# Mutating a minibinder against a RES domain protein

The surface that the binder covered, on a RES domain-containing protein from Bacteroidota, combined strands, helices and loops. It offered a leucine-rich patch, several basic side chains and a scattering of polar groups.

Target: MIVYRISKKKWAKDLSGKGAENAGGRWNHKGIPVLYTSLNSSLAILELLVHLDHDLLPNDLVVSRIFIPDGSIKELSLTDLPKNWRDSPAPDPLKEWGKNWVNANTHLALKVPSAANPLEHNYILNVKHPLFSQVSVDKTAITQLDNRLRK

Starting binder, 87 residues: QKEEELEEAFEEFEENPSLKTALKLVFKLADKLNYPYDYQGPDPDNDKGEIEYMEVLLEDFKKMKDKINKYIKIMLYALEEFLDSIQ

In silico complex, binder last:
Amino acid sequence: MIVYRISKKKWAKDLSGKGAENAGGRWNHKGIPVLYTSLNSSLAILELLVHLDHDLLPNDLVVSRIFIPDGSIKELSLTDLPKNWRDSPAPDPLKEWGKNWVNANTHLALKVPSAANPLEHNYILNVKHPLFSQVSVDKTAITQLDNRLRK
Amino acid sequence: QKEEELEEAFEEFEENPSLKTALKLVFKLADKLNYPYDYQGPDPDNDKGEIEYMEVLLEDFKKMKDKINKYIKIMLYALEEFLDSIQ
């Protein structure tokens, strides 16, 4: 299947999960490498826009298509989430869930609802999973973001 | 180009210290230092979250001793003093 990721152009082919390892995120503590992706490119852009003011957006952002095997996806149900799961900043229980999931290393991807649009899903990739060797960037479809997003 | 953008961000921060100008400077430092950032994972949307986020990044930048010059050290110090002043 195909998932979508926004990065600076120079990091477009970097699948290390180092960015999320550096700062943490909704579903990972700092120090845990994962790769954040979205089911579609419009959702990836929405995630970007809800987290950063338009005047903080870099001018060198691109959208990448990432191929992942679809046989190793764990779906996280809304019924398993605390009531405040959409809070900003993310409540700590989400990061603990992500940590336990990464450590268990049972699936390549965790399918989670988007806090910005719960009708849609993001896919968090465990870079340490054996199937991560089958994850690749579509080098032919790296697309620059429309500059009007920064206005 | 990137050096000019970093210098502009620092001047803006010095003239108008705020969480917004500080965060902009932190992002320009990350770019200068080749520090990767995930745009879909972190969620620093409130003042406390932004302060904690910047403190984490500043500690990591200080560990990159081979890449930080005297001018960058001045910026890191100024950011730390600002963050301390608003708690």

Every structure and every effect on binding described here was computed by modelling, and none was measured.

The binder's second helix faced target K8, K10, L52, D55 and L56. A long loop then crossed the target's surface, and the third helix lay against target A23 and K30. In each trial a script made a pair of binder mutations in the incumbent, the best design so far. They were carried forward only if the variant outranked it.

## Trial 1: G41A and D43E

With G41A and D43E, the predicted interaction was essentially undisturbed, and the incumbent stayed. Binder A41 leaned on target Y36 but lacked the glycine's backbone hydrogen bond to target R26. Binder E43 still touched target H51, while losing the aspartate's salt bridge to R26 and hydrogen bond to S88. New contacts, including a hydrogen bond from binder D38 to the target Y36 backbone, may have compensated.

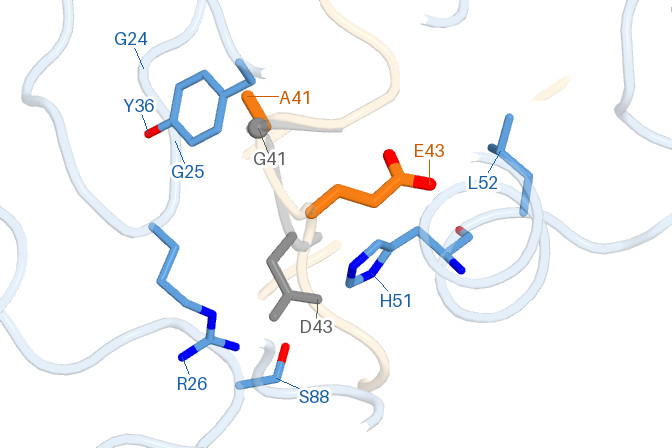
D43E and G41A near target R26, Y36, H51 and S88, with old side chains gray, new ones orange and target residues blue. In every panel, a dashed line is a polar contact in that particular model; the text counts only contacts that most of the models share.

## Trial 2: D38Q and G41Y

In the modelling, D38Q and G41Y appeared to compromise binding severely, leaving no reliable placement for the binder. Binder D38 had paired with target R5, an attraction that neutral glutamine cannot match. Tyrosine added a large ring where the binder's glycine had met target R26 backbone to backbone. Either lost charge or crowding could have been responsible.

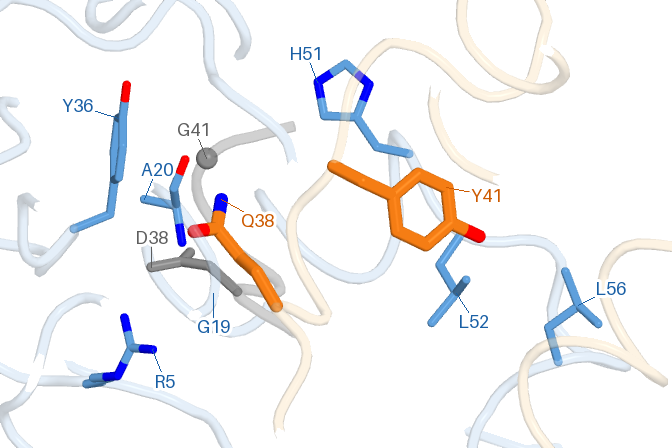
D38Q and G41Y with target R5, G19, A20, Y36 and H51.

## Trial 3: F27K and Y39S

F27K and Y39S flagged a large predicted loss of affinity, and the binder's position became uncertain. Binder F27 had rested on target L52, and binder Y39 on target S7, L48, L52, P58 and L61. A charged lysine and a small serine were probably poor substitutes for aromatic rings on this mostly nonpolar patch.

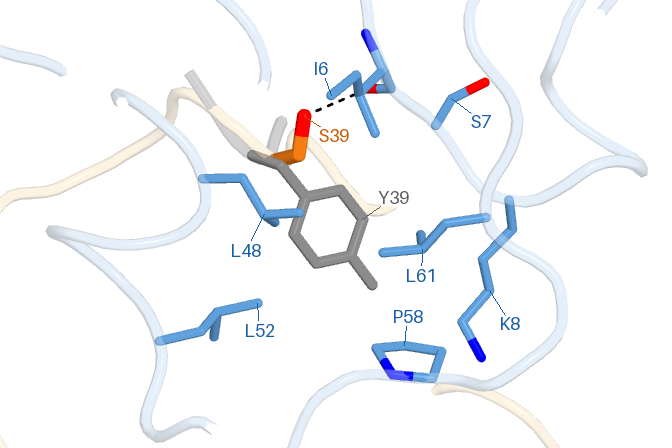
Y39S with target S7, L48, L52, P58 and L61.

## Trial 4: D45E and L57N

Set against the incumbent, the D45E and L57N variant was predicted to bind far more weakly, with no dependable docking. Binder D45 had hydrogen-bonded to target S88, and glutamate's extra length may have spoiled that fit. Binder L57 had only grazed target A23, so any harm from asparagine might have come through the binder's own fold.

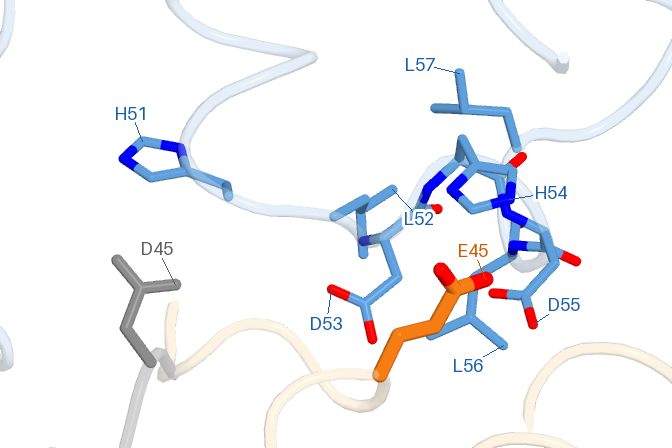
D45E near target H51, L52 and D53, with the variant laid onto the earlier design's pose.

## Trial 5: D31Q and D45N

With D31Q and D45N in place, recognition of the target was expected to deteriorate sharply, and the model could not place the binder with confidence. Binder D31 had formed salt bridges with target K8 and K10, while binder D45 had bonded to target S88. Amides can still make hydrogen bonds, so the missing charges were a plausible cause.

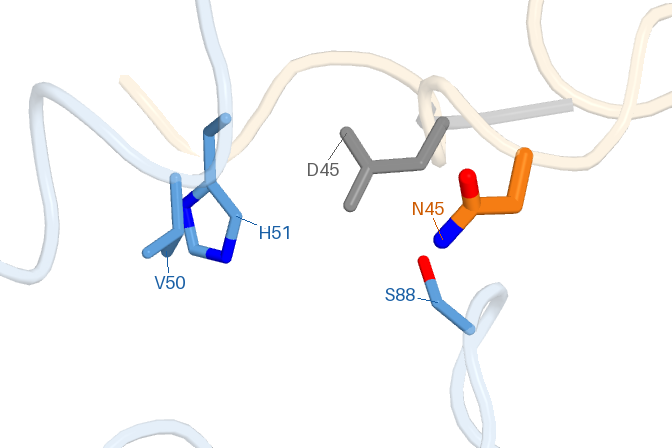
D45N near target V50, H51 and S88, with the variant laid onto the earlier design's pose.

## Trial 6: K2E and Y35V

Consider K2E and Y35V: relative to the incumbent, predicted affinity was lowered. Binder E2 removed a like-charge approach to target K10 but made little contact in return. Binder V35 merely brushed target W11, whereas the tyrosine had lain against target N22. Binder D31 also lost its salt bridge to K10. These losses apparently outweighed any relief of repulsion.

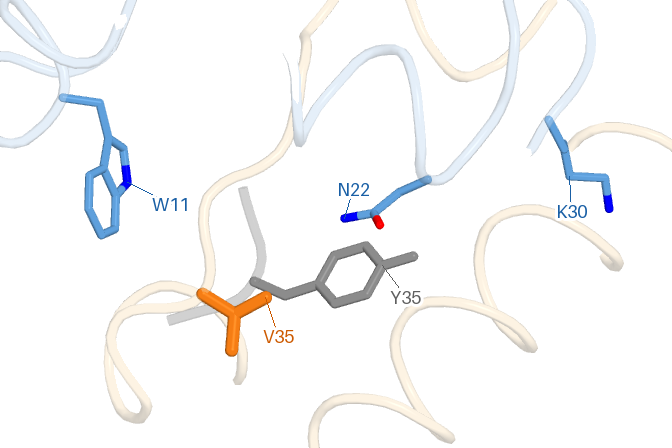
Y35V with target W11, N22 and K30.

## Trial 7: Y35V and Y39V

Owing to Y35V and Y39V, the modelled interaction was badly undermined, and no trustworthy arrangement emerged. The binder gave up both the ring beside target N22 and the ring spanning target L48, L52, P58 and L61. Valine is nonpolar too, but probably too short to cover the same surfaces.

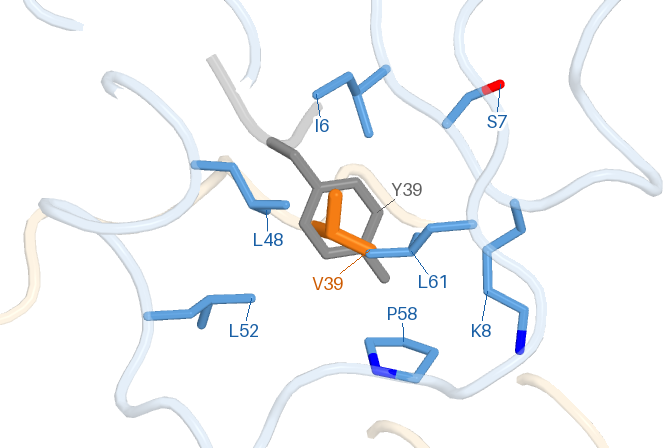
Y39V with target L48, L52, P58 and L61.

## Trial 8: D38E and D43N

By the calculations, D38E and D43N appeared roughly neutral, so neither was kept. Binder E38 preserved the salt bridge to target R5 and added a hydrogen bond to the target A20 backbone. Binder N43 retained the bond to target S88 but not the salt bridge to R26. Binder Q40 traded its bonds to the target Y4 and I6 backbones for contacts with target Y36 and H51. The loop evidently had some room to rearrange.

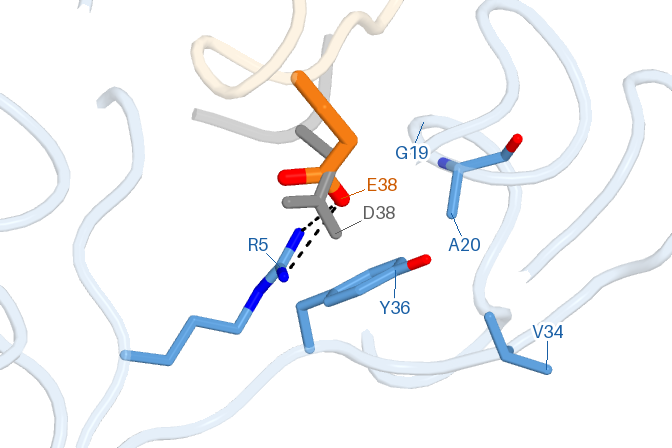
D38E with target R5, G19, A20 and Y36.

## Trial 9: D43E and E52Q

D43E and E52Q flagged a predicted gain in affinity, and this variant became the incumbent. Binder E43 gave up the bond to target S88, but kept the salt bridge to target R26 and lay along both R26 and H51. Binder D45 gained a hydrogen bond to H51, and binder P42 reached target A23. Binder Q52 just grazed target P89, where the glutamate had made no lasting contact. Since D43E had brought no gain alongside G41A, the credit could not go to it alone.

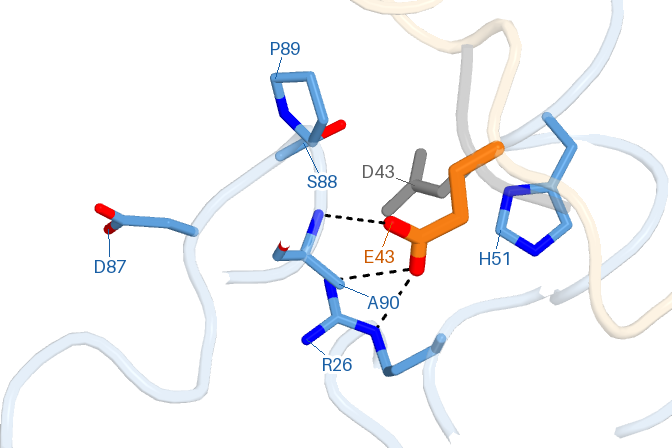
D43E with target R26, H51, S88 and P89.

## Trial 10: P44A and D60S

So how did P44A and D60S compare with the incumbent? The variant was predicted to bind more weakly. Binder S60 could not maintain the aspartate's salt bridge to target K30. Binder position 44 touched the target only lightly either way, but losing proline may have loosened the loop: binder E43 and D45 both lost interactions with target H51, although binder Y37 gained some.

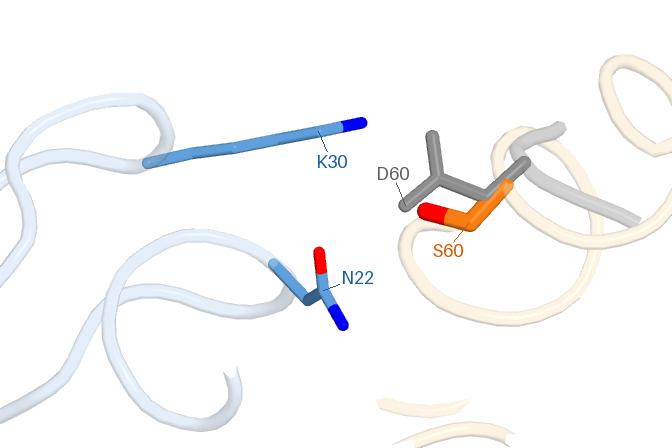
D60S with target N22 and K30.

## Trial 11: K24R and E50M

Once K24R and E50M were made, recognition was predicted to improve greatly, and both passed into the new incumbent. Binder K24 had simply rested against target L56. Arginine kept that contact and added a salt bridge and a backbone hydrogen bond with target D55, as suits its broad guanidinium group. Binder K20 also engaged target D53, and the binder Y39 backbone bonded to target H51. Binder position 50 had no persistent target contact before or after, so the contacts favored R24 as the explanation without excluding an indirect effect of M50.

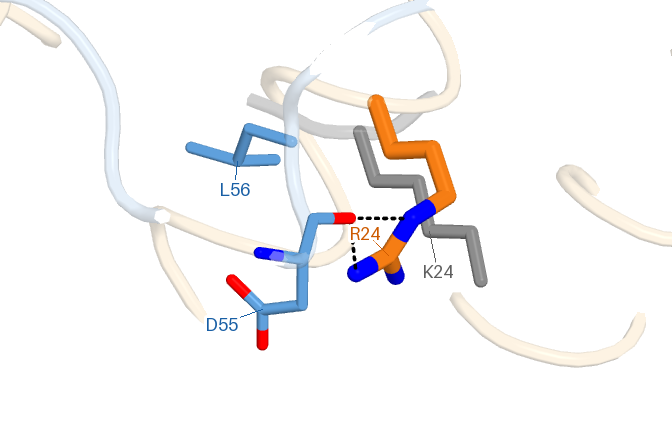
K24R with target D55 and L56.

## Trial 12: N34G and D45G

Next came N34G and D45G, which lowered the computed affinity far below the incumbent's. Binder N34 had hydrogen-bonded to target K10, and binder D45 had engaged target H51 and S88. The glycines kept little or none of this, and binder P42 lost its backbone bond to H51. Added flexibility may have compounded the loss of side chains.

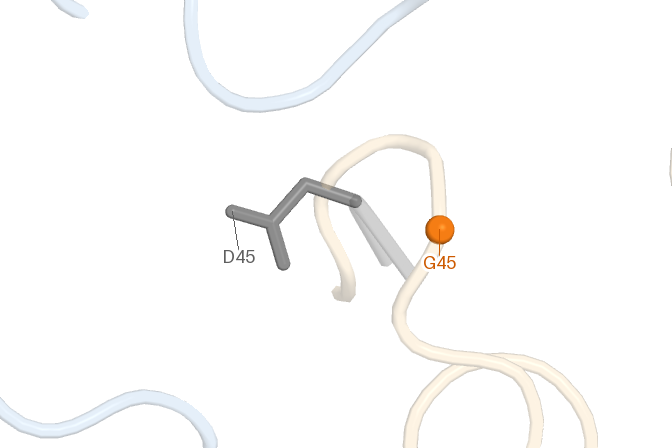
D45G, with the old binder laid onto the new pose and no target residue close enough to be drawn.

## Trial 13: Y39V and V56T

Through Y39V and V56T, the predicted interaction was undermined. Binder V39 reached target I6, L48 and L61 but lost K8, L52 and P58, along with the backbone bond to H51. Binder T56 kept the valine's contact with target K30 and added A23. Reduced coverage of the nonpolar patch seemed the likelier cause, even though binder Y37 picked up target K8.

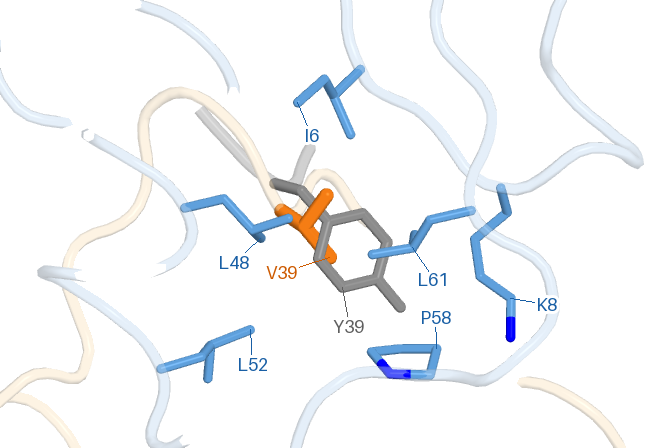
Y39V with target I6, K8, L48, L52, P58 and L61.

## Trial 14: F27M and Y39V

According to the model, F27M and Y39V appeared to compromise binding. Binder M27 touched target P58 in place of L52, and binder V39 made the same reduced contacts as in trial 13, so neither covered L52. A similar loss with different partner mutations pointed toward Y39V, though it was never tested alone.

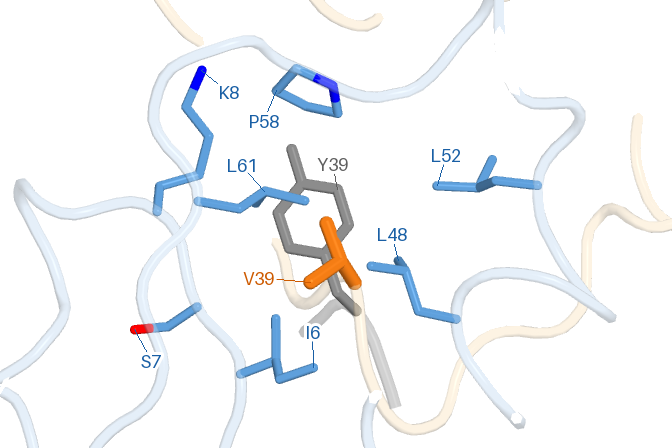
Y39V beside target I6, L48, L52, P58 and L61.

## Trial 15: G41A and L57F

G41A and L57F raised the flag of a large predicted affinity loss. Binder A41 again exchanged the backbone bond with target R26 for contact with target Y36, and binder F57 pressed on target A23, which leucine had only skimmed. Meanwhile, binder Y39 and P42 lost their backbone bonds to target H51. The added bulk may have shifted the loop.

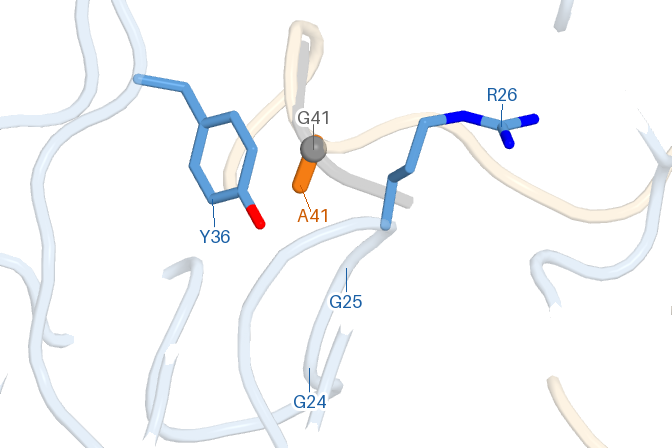
G41A with target G24, G25, R26 and Y36.

## Trial 16: G41A and D60S

Against the incumbent, the G41A and D60S variant was expected to bind much more weakly. The binder lost both the backbone bond to target R26 and the salt bridge to target K30, and binder K63 now lay near that like-charged lysine. Because G41A had been tolerated in trial 1, its cost probably depended on the accompanying mutations.

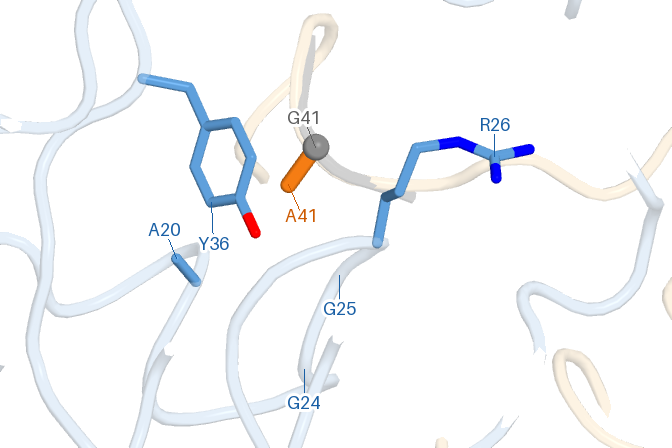
G41A with target A20, G24, G25, R26 and Y36.

## Trial 17: F27L and P44E

Given F27L and P44E, modelled recognition deteriorated greatly. Binder L27 made no lasting target contact, whereas phenylalanine had reached target L52. Binder E44 only skirted target L49, V50, H51 and S88. Hydrogen bonds from binder Y39 to target H51 and from binder Q40 to target I6 disappeared, perhaps because proline had helped shape the loop.

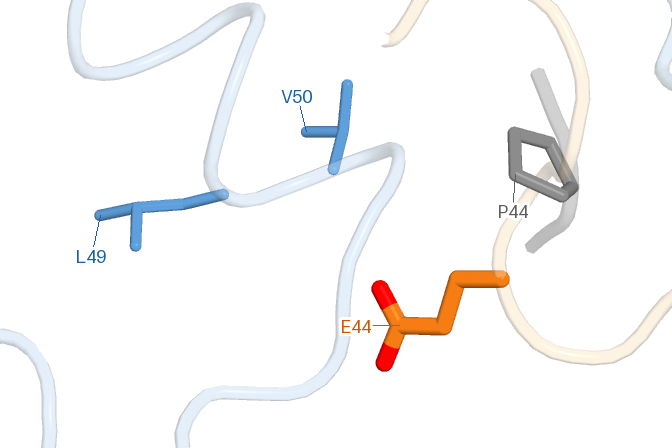
P44E near target L49 and V50, with the old binder laid onto the new pose.

## The overall best design

The best design came from trial 11 and carried K24R, D43E, E50M and E52Q. Its modelled interface was confident, and its predicted binding was far better than that of the starting binder.

Final binder: QKEEELEEAFEEFEENPSLKTALRLVFKLADKLNYPYDYQGPEPDNDKGMIQYMEVLLEDFKKMKDKINKYIKIMLYALEEFLDSIQ

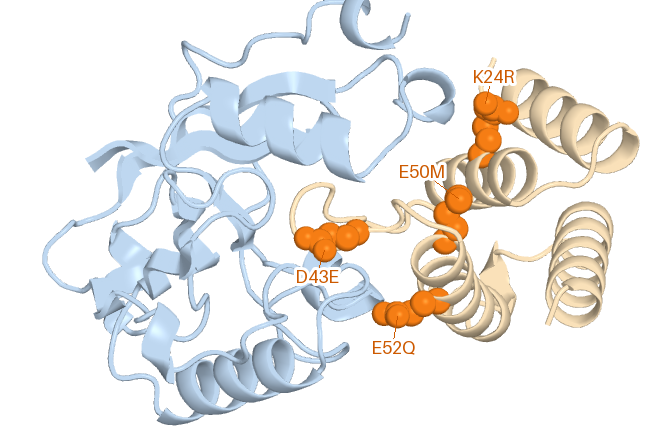
The whole final complex, with the target pale blue, the binder pale orange and side chains that differ from the start as orange spheres.

## What the predictions favored at this surface

Mutations always came in pairs, so preferences at single positions remained inferences. The predictions favored aromatic side chains at binder positions 27 and 39, covering target L52 and the patch of L48, P58 and L61. They also favored complementary charges: binder K20 and R24 against target D53 and D55, and acids at binder positions 31, 38, 43 and 60 against target K8, R5, R26 and K30, respectively. Glutamate at 38 and asparagine at 43 were tolerated together.

In the binder's loop, the models favored keeping N34 for target K10, Y35 for target N22, and the short acid D45 for target H51 and S88. G41 and P44 were the safer choices, probably because they supported the loop's backbone bonds to target R26 and H51. The changes to avoid, on these predictions, were shrinking the aromatic side chains, neutralizing the acids facing target R5, K8 and K30, replacing D45, and adding bulk at binder position 41.